# Shaping a minibinder against a bacterial ArsR-type protein

A tryptophan in the last helix of the target, a bacterial HTH ArsR-type domain-containing protein, presents a broad aromatic face to the starting design, a three-helix minibinder of 65 residues. All structures and binding effects described here are calculated, and none is measured.

Target sequence: MPDNVVRRDTVADTSDDLFRALADPTRRRIMDLLAERGSLTVSELAAQFPDLVASGISKHLMALRATGLVTAARQGRHQLYTIDADAMSRALVPWLARYETYWAGALTRLREAAVEPDGGDAGTL

Starting binder sequence: QYISEEKLDRLFDRAIDVLEILKKKSKDEEEIKEIDRYLKMLKKGKKNRNYYALFGALKYLSSFL

Predicted structure:
């Protein structure tokens, strides 16, 4: 079997592939937009990034598609991009589960700081 | 055992709770808009089991630590 089959590049099998793909802030913005709106074309995404040319958005989408985090389906003459929920779960659940106790503790600390019981700065006492 | 899914679902609830408190205390309109964005994604993501929303919210909240 050929070693250059695309399927190895289009599936996010580990947290490393996820973190590499999402290290770029533009790719995180693209993912946020897809999560909010469900699916978007390159033109619709480009409208949300006026400082980027359309080829820049396509490059980011190709990178996300290569990891398997998004899929593209043909709709007429356009490619419609969507988050692959199963691929995203496979990449994120192990990381979230591994650090669940840490995050539960961190959220407790943030909540306590946000609702501080002594309604003022009593630290001078 | 497979209790991790229930614990992750509780992380959704805890993150929502913290963000709602932070929103009420915030006096920064841009911060409030950003918190609202994460709240919308978390509530939708919990229903759809979209763990990207949880990951994004936890990363945002870590900047407060």
């Amino acid at each position: 079997m050929p070693d250059n089959v695309v399927r190895r590049d289009t599936v996010a099998d580990t947290s490393d592939d996820l973190f590499r793909a999402l290290a770029d802030p533009t790719r995180r913005r693209i993912m946020d937009l897809l999560a909010e709106r469900g699916s978007l074309t390159v033109s619709e995404l480009a409208a949300q990034f006026p400082d980027l040319v359309a080829s820049g958005i396509s490059k980011h989408l190709m990178a996300l598609r290569a990891t398997g985090l998004v899929t593209a389906a043909r709709q007429g003459r356009h490619q419609l991009y969507t988050i692959d929920a199963d691929a995203m779960s496979r990449a994120l659940v192990p990381w979230l589960a591994r650090y669940e106790t840490y995050w539960a503790g961190a959220l407790t600390r943030l909540r306590e700081a946000a609702v501080e019981p002594d309604g003022g700065d009593a630290g001078t006492l | 055992q497979y209790i991790s899914e229930e614990k992750l679902d509780r992380l959704f609830d805890r993150a929502i709770d913290v963000l709602e408190i932070l929103k009420k205390k915030s006096k920064d309109e841009e911060e409030i808009k950003e918190i609202d964005r994460y709240l919308k994604m978390l509530k939708k993501g919990k229903k759809n089991r979209n763990y990207y929303a949880l990951f994004g919210a936890l990363k945002y909240l870590s900047s407060f630590l």

Each round makes two changes to the incumbent, the best design so far, and is judged against it. Changes always refer to the binder. Because they come in pairs, any explanation of an outcome is an inference.

## Round 1

With p.Asn50Tyr + p.Ser62Gln, the design is predicted to bind about as well as before, and the starting sequence remains the incumbent. The larger tyrosine, in the loop before helix 3, rests on target Ala35 and Ile83, where asparagine only grazed Ile83 and Met88. Glutamine meets target Trp103 as serine did. Binder Tyr51 meanwhile loses target Leu92, which may offset the gain.

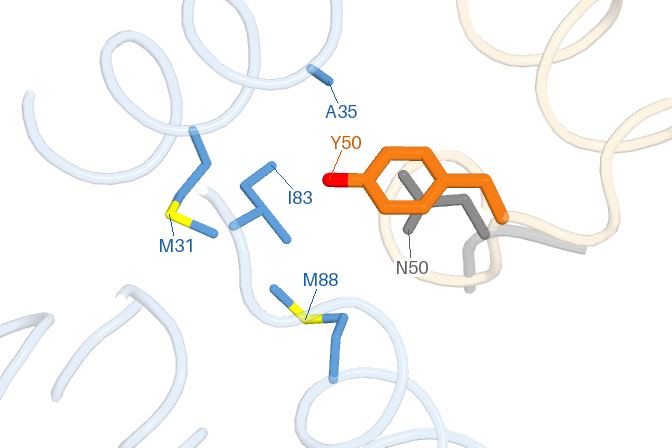
The p.Asn50Tyr change near target Ala35, Ile83 and Met88, with the old side chain gray, the new one orange and target residues blue. Dashes in these pictures mark polar contacts in a single prediction; some don't hold up in repeat predictions, and the text doesn't count them.

## Round 2

The pair p.Val18Ser + p.Lys25Met is predicted to bind worse and is dropped. Valine in helix 1 lies against target Leu107 and Arg111, whereas the small, polar serine hardly reaches the surface. Methionine keeps lysine's contact with target Ala114 but cannot donate its hydrogen bond to that residue's backbone. Either loss could matter.

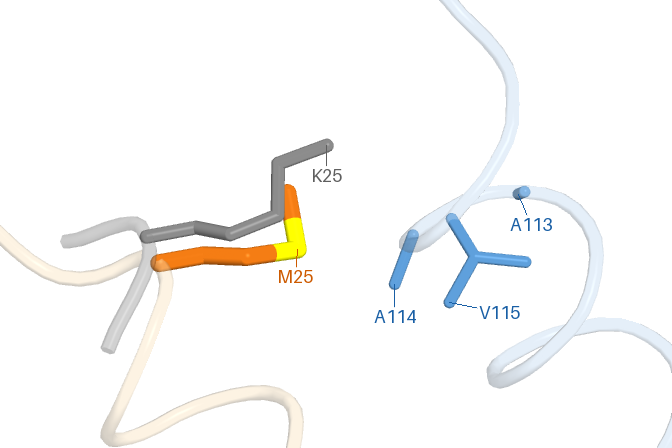
The p.Lys25Met change beside target Ala113, Ala114 and Val115.

## Round 3

Introducing p.Met41Glu + p.Leu61Trp gives a design predicted to bind far worse, so the incumbent stays. Methionine in helix 2 leans on target Glu36; glutamate loses this contact, perhaps through repulsion between like charges. In helix 3, tryptophan only brushes the target's Leu110, which leucine meets properly, suggesting that the ring fits poorly.

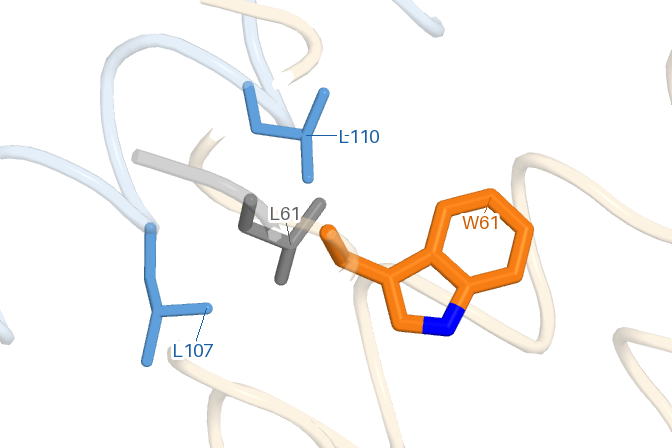
The p.Leu61Trp change with target Leu107 and Leu110.

## Round 4

A design carrying p.Asp17Trp + p.Met41Tyr is predicted to bind worse and is set aside. Tryptophan still lies along target Arg111 but gives up aspartate's salt bridge, and binder Ile21 also loses that arginine. Tyrosine contacts target Ala35 in place of Glu36. Added aromatic surface apparently does not repay these losses.

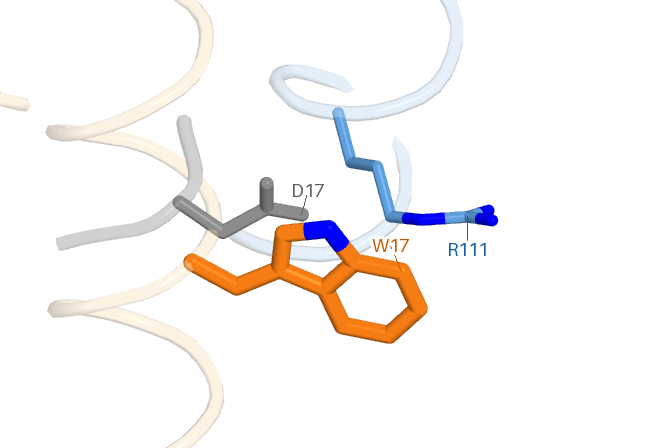
The p.Asp17Trp change next to target Arg111.

## Round 5

After p.Leu58Gln + p.Leu61His, the binder is predicted to bind far worse, and neither change is kept. The two helix 3 leucines cover target Trp103, Leu107 and Leu110. Burying polar groups against such a nonpolar patch is plausibly costly, but the variant has no reliably modelled position on the target, so its contacts cannot be read.

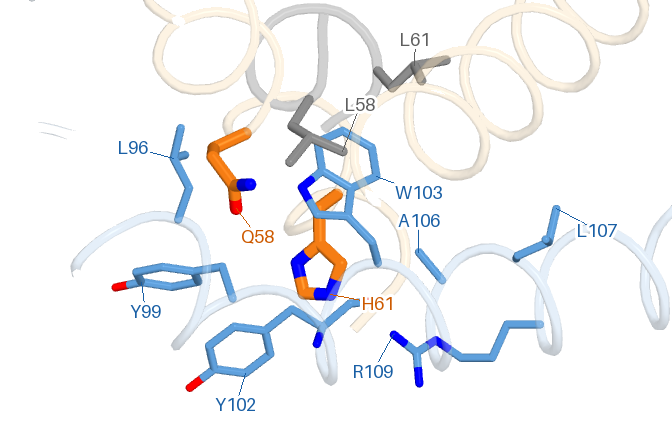
The p.Leu58Gln + p.Leu61His changes with target residues including Trp103, Ala106 and Leu107.

## Round 6

The combination p.Tyr52Gly + p.Phe64Ile is predicted to bind far worse and is discarded. Tyrosine in helix 3 sits against target Met31, Asp32, Met88 and Leu92 and hydrogen-bonds to Asp32. Glycine offers no side chain and tends to destabilize helices; binder Tyr51 and Phe55 also lose nonpolar contacts. Position 64 gives up only a faint contact with target Leu110, making glycine the likelier cause.

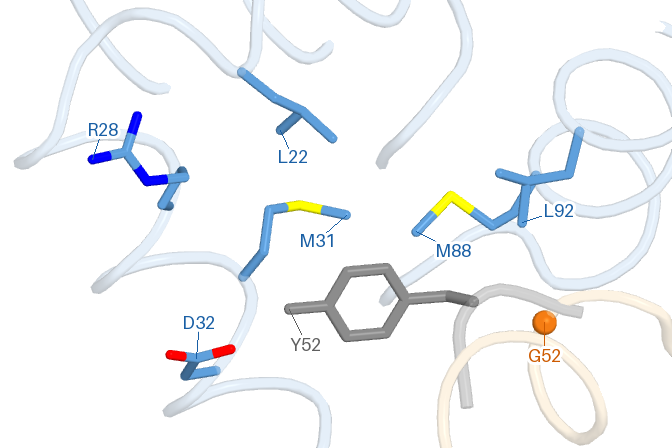
The p.Tyr52Gly change amid target Met31, Asp32, Met88 and Leu92.

## Round 7

With p.Lys7Leu + p.Leu58Lys, the design is predicted to bind far worse, leaving the incumbent in place. Leucine at position 7 still touches target Glu100 but has no charge to complement it. Lysine at 58 keeps target Trp103 and trades Leu107 for Trp95, bringing a charge into nonpolar surroundings. As in round 5, this position seems ill suited to polar groups.

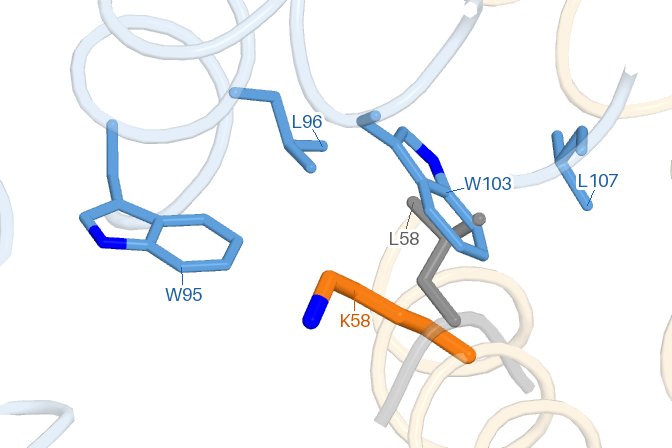
The p.Leu58Lys change among target Trp95, Leu96, Trp103 and Leu107.

## Round 8

The pair p.Lys7Arg + p.Leu65Met is predicted to bind much like the incumbent and is not adopted. Arginine adds a salt bridge to the existing contact with target Glu100, while methionine at the binder's C-terminus covers target Ala106 and Leu110 as leucine did. Both preserve the original chemistry, and the new bridge brings no evident net gain.

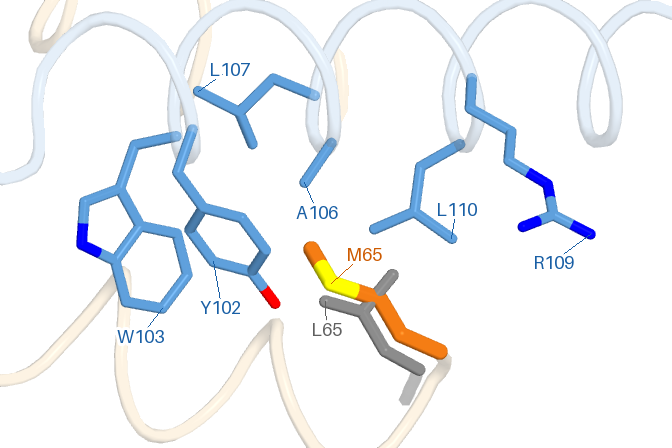
The p.Leu65Met change near target Trp103, Ala106 and Leu110.

## Round 9

Introducing p.Val18Ile + p.Lys40Arg yields a design predicted to bind better, which becomes the incumbent. Isoleucine retains target Leu107 and Arg111 and, being one carbon larger, also reaches Leu110. In helix 2, arginine forms a salt bridge with target Glu36, where lysine had no stable partner. Fuller nonpolar packing and the new charge pair may both contribute.

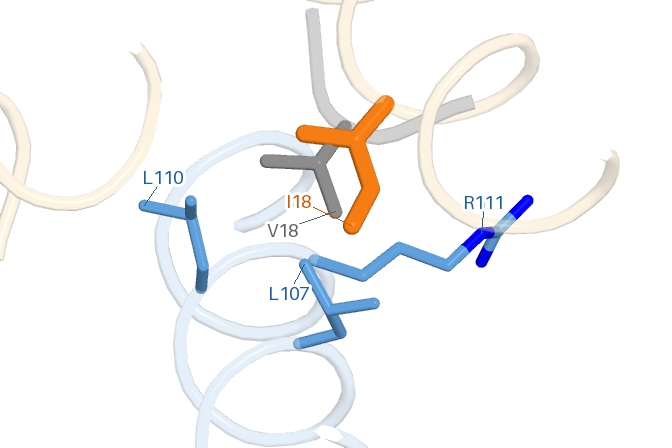
The p.Val18Ile change against target Leu107, Leu110 and Arg111.

## Round 10

A design with p.Leu11Asn + p.Leu65Phe is predicted to bind worse and is dropped. Leucine 11 in helix 1 rests on target Trp103, which the polar asparagine scarcely touches. Nearby, binder Arg14 gains a salt bridge to target Glu100 but loses hydrogen bonds to Thr108 and the Ala104 backbone. Phenylalanine keeps target Leu110 and adds Ala106, so the cost more probably lies in helix 1.

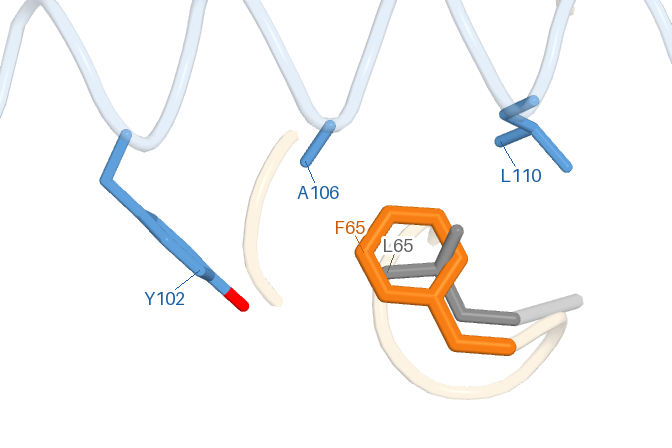
The p.Leu65Phe change beside target Tyr102, Ala106 and Leu110.

## Round 11

The combination p.Tyr51Lys + p.Tyr52Phe is predicted to bind worse, and the incumbent stands. Lysine hydrogen-bonds to target Ser89 and exchanges Val93 for Leu92, placing a charge beside nonpolar residues. Phenylalanine retains much of tyrosine's packing but, lacking the hydroxyl, loses hydrogen bonds to target Asp32 and the Arg28 backbone. The ring alone may be insufficient here.

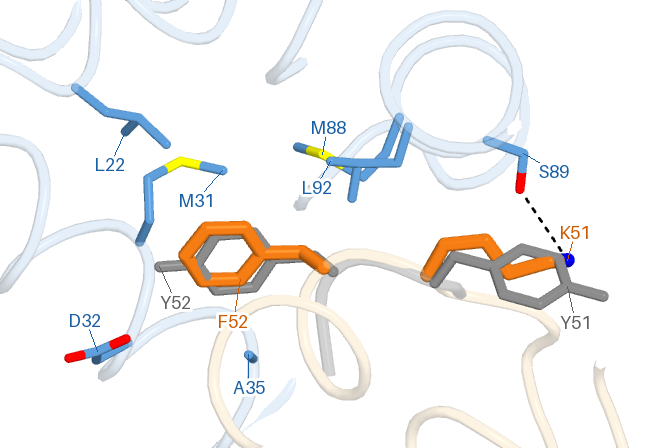
The p.Tyr51Lys + p.Tyr52Phe changes with target Met31, Asp32, Met88, Ser89 and Leu92.

## Round 12

With p.Arg37Asn + p.Arg49Tyr, the binder is predicted to bind far worse, and both changes are discarded. The short asparagine in helix 2 loses arginine's packing and salt bridge with target Glu36, and binder Met41 loses that residue too. In the loop, position 49 keeps its backbone hydrogen bond to target Ser89. Weaker contact around Glu36 is a plausible cause, although binder Arg14 also loses packing elsewhere.

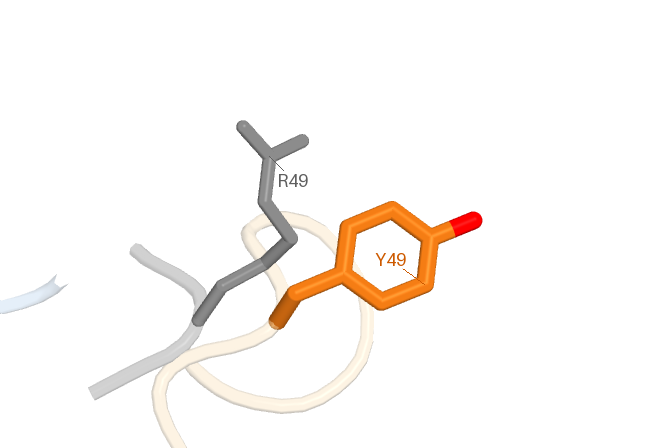
The p.Arg49Tyr change, with no target residue near enough to be drawn.

## Round 13

The pair p.Arg14Trp + p.Ile21Leu is predicted to bind far worse and is not carried forward. Tryptophan preserves arginine's packing on target Ala104 and Leu107 but neither of its hydrogen bonds, to Thr108 and the Ala104 backbone. Leucine keeps target Ala114 and Val115 while losing Arg111. The missing hydrogen bonds look the more serious loss.

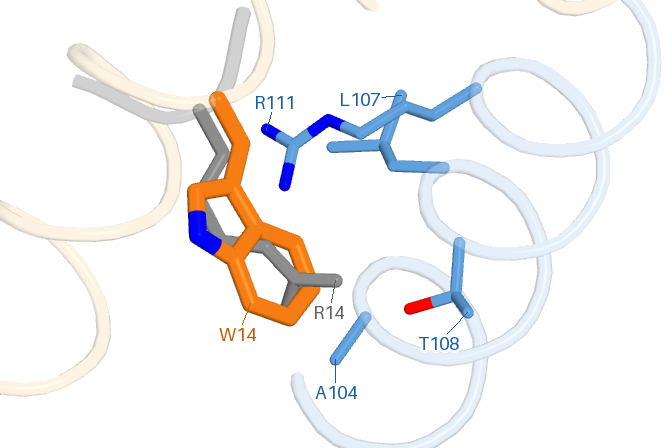
The p.Arg14Trp change near target Ala104, Leu107 and Thr108.

## Round 14

After p.Ala15Trp + p.Phe64Ile, the design is predicted to bind far worse, so the incumbent is retained. Both positions gain contact: tryptophan with target Leu107 and Leu110, isoleucine with Leu110. However, binder Leu58 loses target Leu107, and binder Ser62 loses Trp103. A large ring in place of alanine may crowd helix 3 away from the surface.

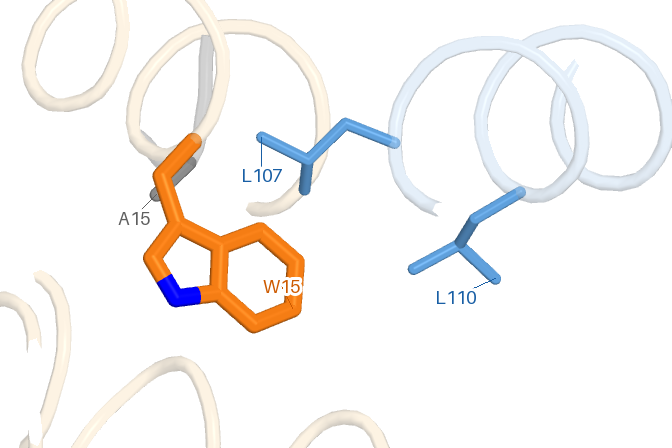
The p.Ala15Trp change against target Leu107 and Leu110.

## Round 15

Introducing p.Asp17Glu + p.Arg40Tyr produces a design predicted to bind worse, which is set aside. Glutamate maintains the salt bridge with target Arg111 and adds packing there, though binder Ile21 loses its own contact with that residue. The uncharged tyrosine forfeits the bridge to target Glu36, and binder Lys44 loses its hydrogen bond to the Glu36 backbone. These helix 2 losses offer the simpler explanation.

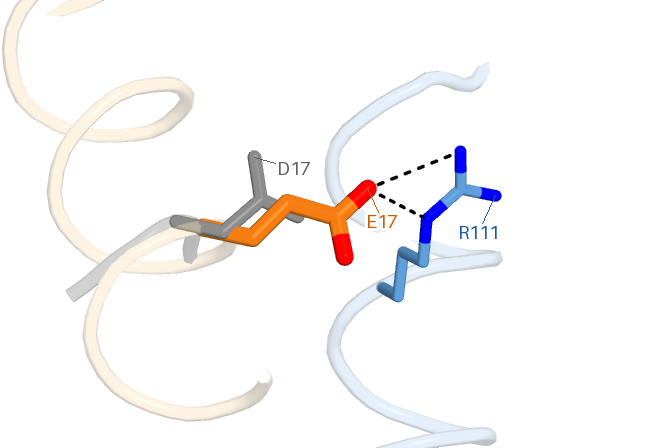
The p.Asp17Glu change next to target Arg111.

## Round 16

With p.Lys7Arg + p.Lys44Arg, the design is predicted to bind better and takes over as incumbent. Position 7 still lies against target Glu100. Arginine at 44 keeps the hydrogen bond to the target's Glu36 backbone and adds packing on target Arg37. Binder Arg40 and Met41 gain contacts too, although binder Arg37 loses its salt bridge. Since p.Lys7Arg brought no net gain in round 8, position 44 seems the likelier contributor, but it is never tested alone.

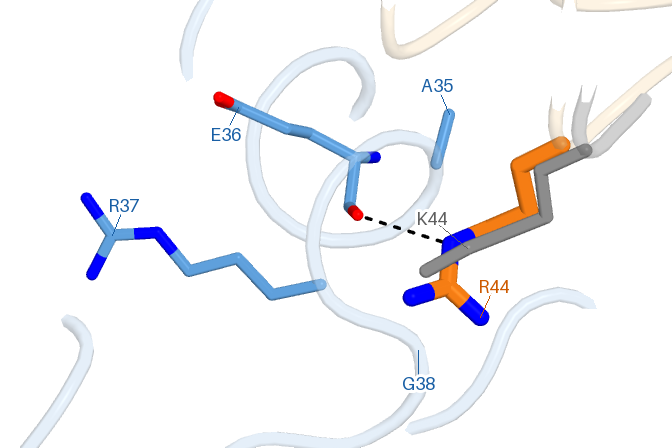
The p.Lys44Arg change beside target Glu36, Arg37 and Gly38.

## Round 17

A design carrying p.Glu5Tyr + p.Tyr52Asp is predicted to bind far worse and is dropped. The new tyrosine in helix 1 reaches target Asn4, Val5, Val6 and Val93. Aspartate, however, keeps only target Met88 from Tyr52's broad footprint, loses the hydrogen bonds and brings a negative charge near target Asp32. The peripheral gains apparently cannot make up for this.

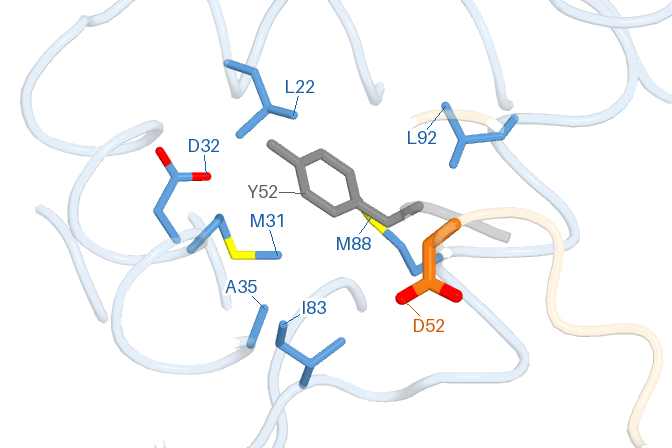
The p.Tyr52Asp change amid target Leu22, Met31, Asp32 and Met88.

## Round 18

The pair p.Ile21Leu + p.Arg37Phe is predicted to bind better and becomes the incumbent. Leucine matches isoleucine's contacts with target Arg111, Ala114 and Val115. Binder Arg37, by now close to the like-charged target Arg29, gives way to a ring that lies on target Arg29, Asp32, Leu33 and Glu36, and binder Tyr38 gains a hydrogen bond to Asp32. Relief of repulsion and broader packing probably help. Read with round 12, this suggests that position 37 needs contact area more than charge.

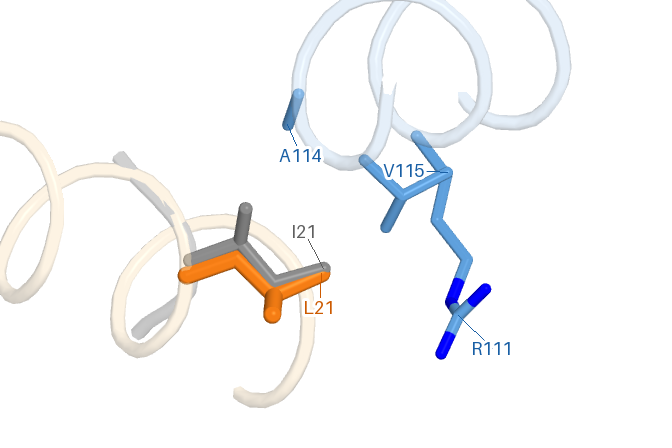
The p.Ile21Leu change with target Arg111, Ala114 and Val115.

## Round 19

With p.Gln1Asp + p.Lys59Met, the binder is predicted to bind about the same, and the incumbent is kept. The N-terminal aspartate only skims target Val93. Methionine in helix 3 settles on target Trp103, where lysine merely brushed Arg28, but binder Lys25 loses its hydrogen bond to the target's Ala114 backbone. Gain and loss may cancel.

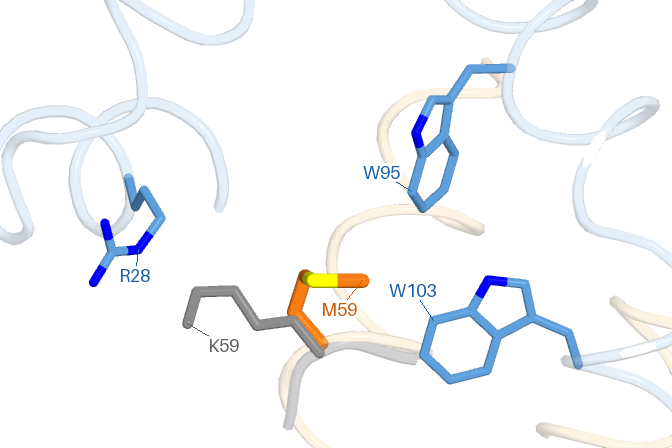
The p.Lys59Met change near target Arg28, Trp95 and Trp103.

## What the target asks of a binder

The best design overall comes from round 18 and carries p.Lys7Arg + p.Val18Ile + p.Ile21Leu + p.Arg37Phe + p.Lys40Arg + p.Lys44Arg. It is predicted to bind far better than the starting design, with a confidently modelled interface.

Final binder sequence: QYISEERLDRLFDRAIDILELLKKKSKDEEEIKEIDFYLRMLKRGKKNRNYYALFGALKYLSSFL

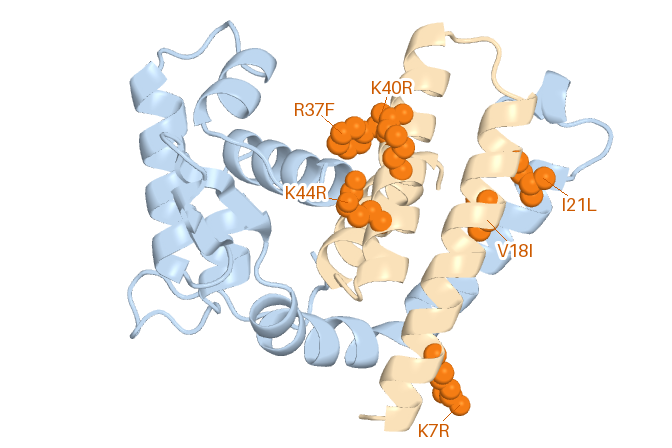
The final complex, with the target pale blue, the binder pale orange and the side chains that differ from the start as orange spheres.

The predictions favor medium-sized nonpolar side chains at binder positions 11, 18, 21, 58 and 61, covering the target helix from Trp103 to Val115. They favor tyrosine at 52, whose ring meets target Met31, Met88 and Leu92 and whose hydroxyl can bond to Asp32. Binder Tyr51 and Phe55 extend this nonpolar contact, though the latter is never varied.

Around that core, the favored binder residues match specific target partners: Arg14 with Thr108 and the Ala104 backbone, Asp17 with Arg111, Lys25 with the Ala114 backbone, and a basic residue at 7 with Glu100. In helix 2, the predictions favor phenylalanine at 37, methionine at 41 and arginines at 40 and 44, gathered around target Glu36.

With the caveat that every change is tested in a pair, the predictions argue against polar or charged residues at 11, 18, 58 and 61, small or acidic ones at 52, an acid at 41, tryptophan at 15 or 61, and aromatic rings in place of the polar partners at 14, 17 and 40.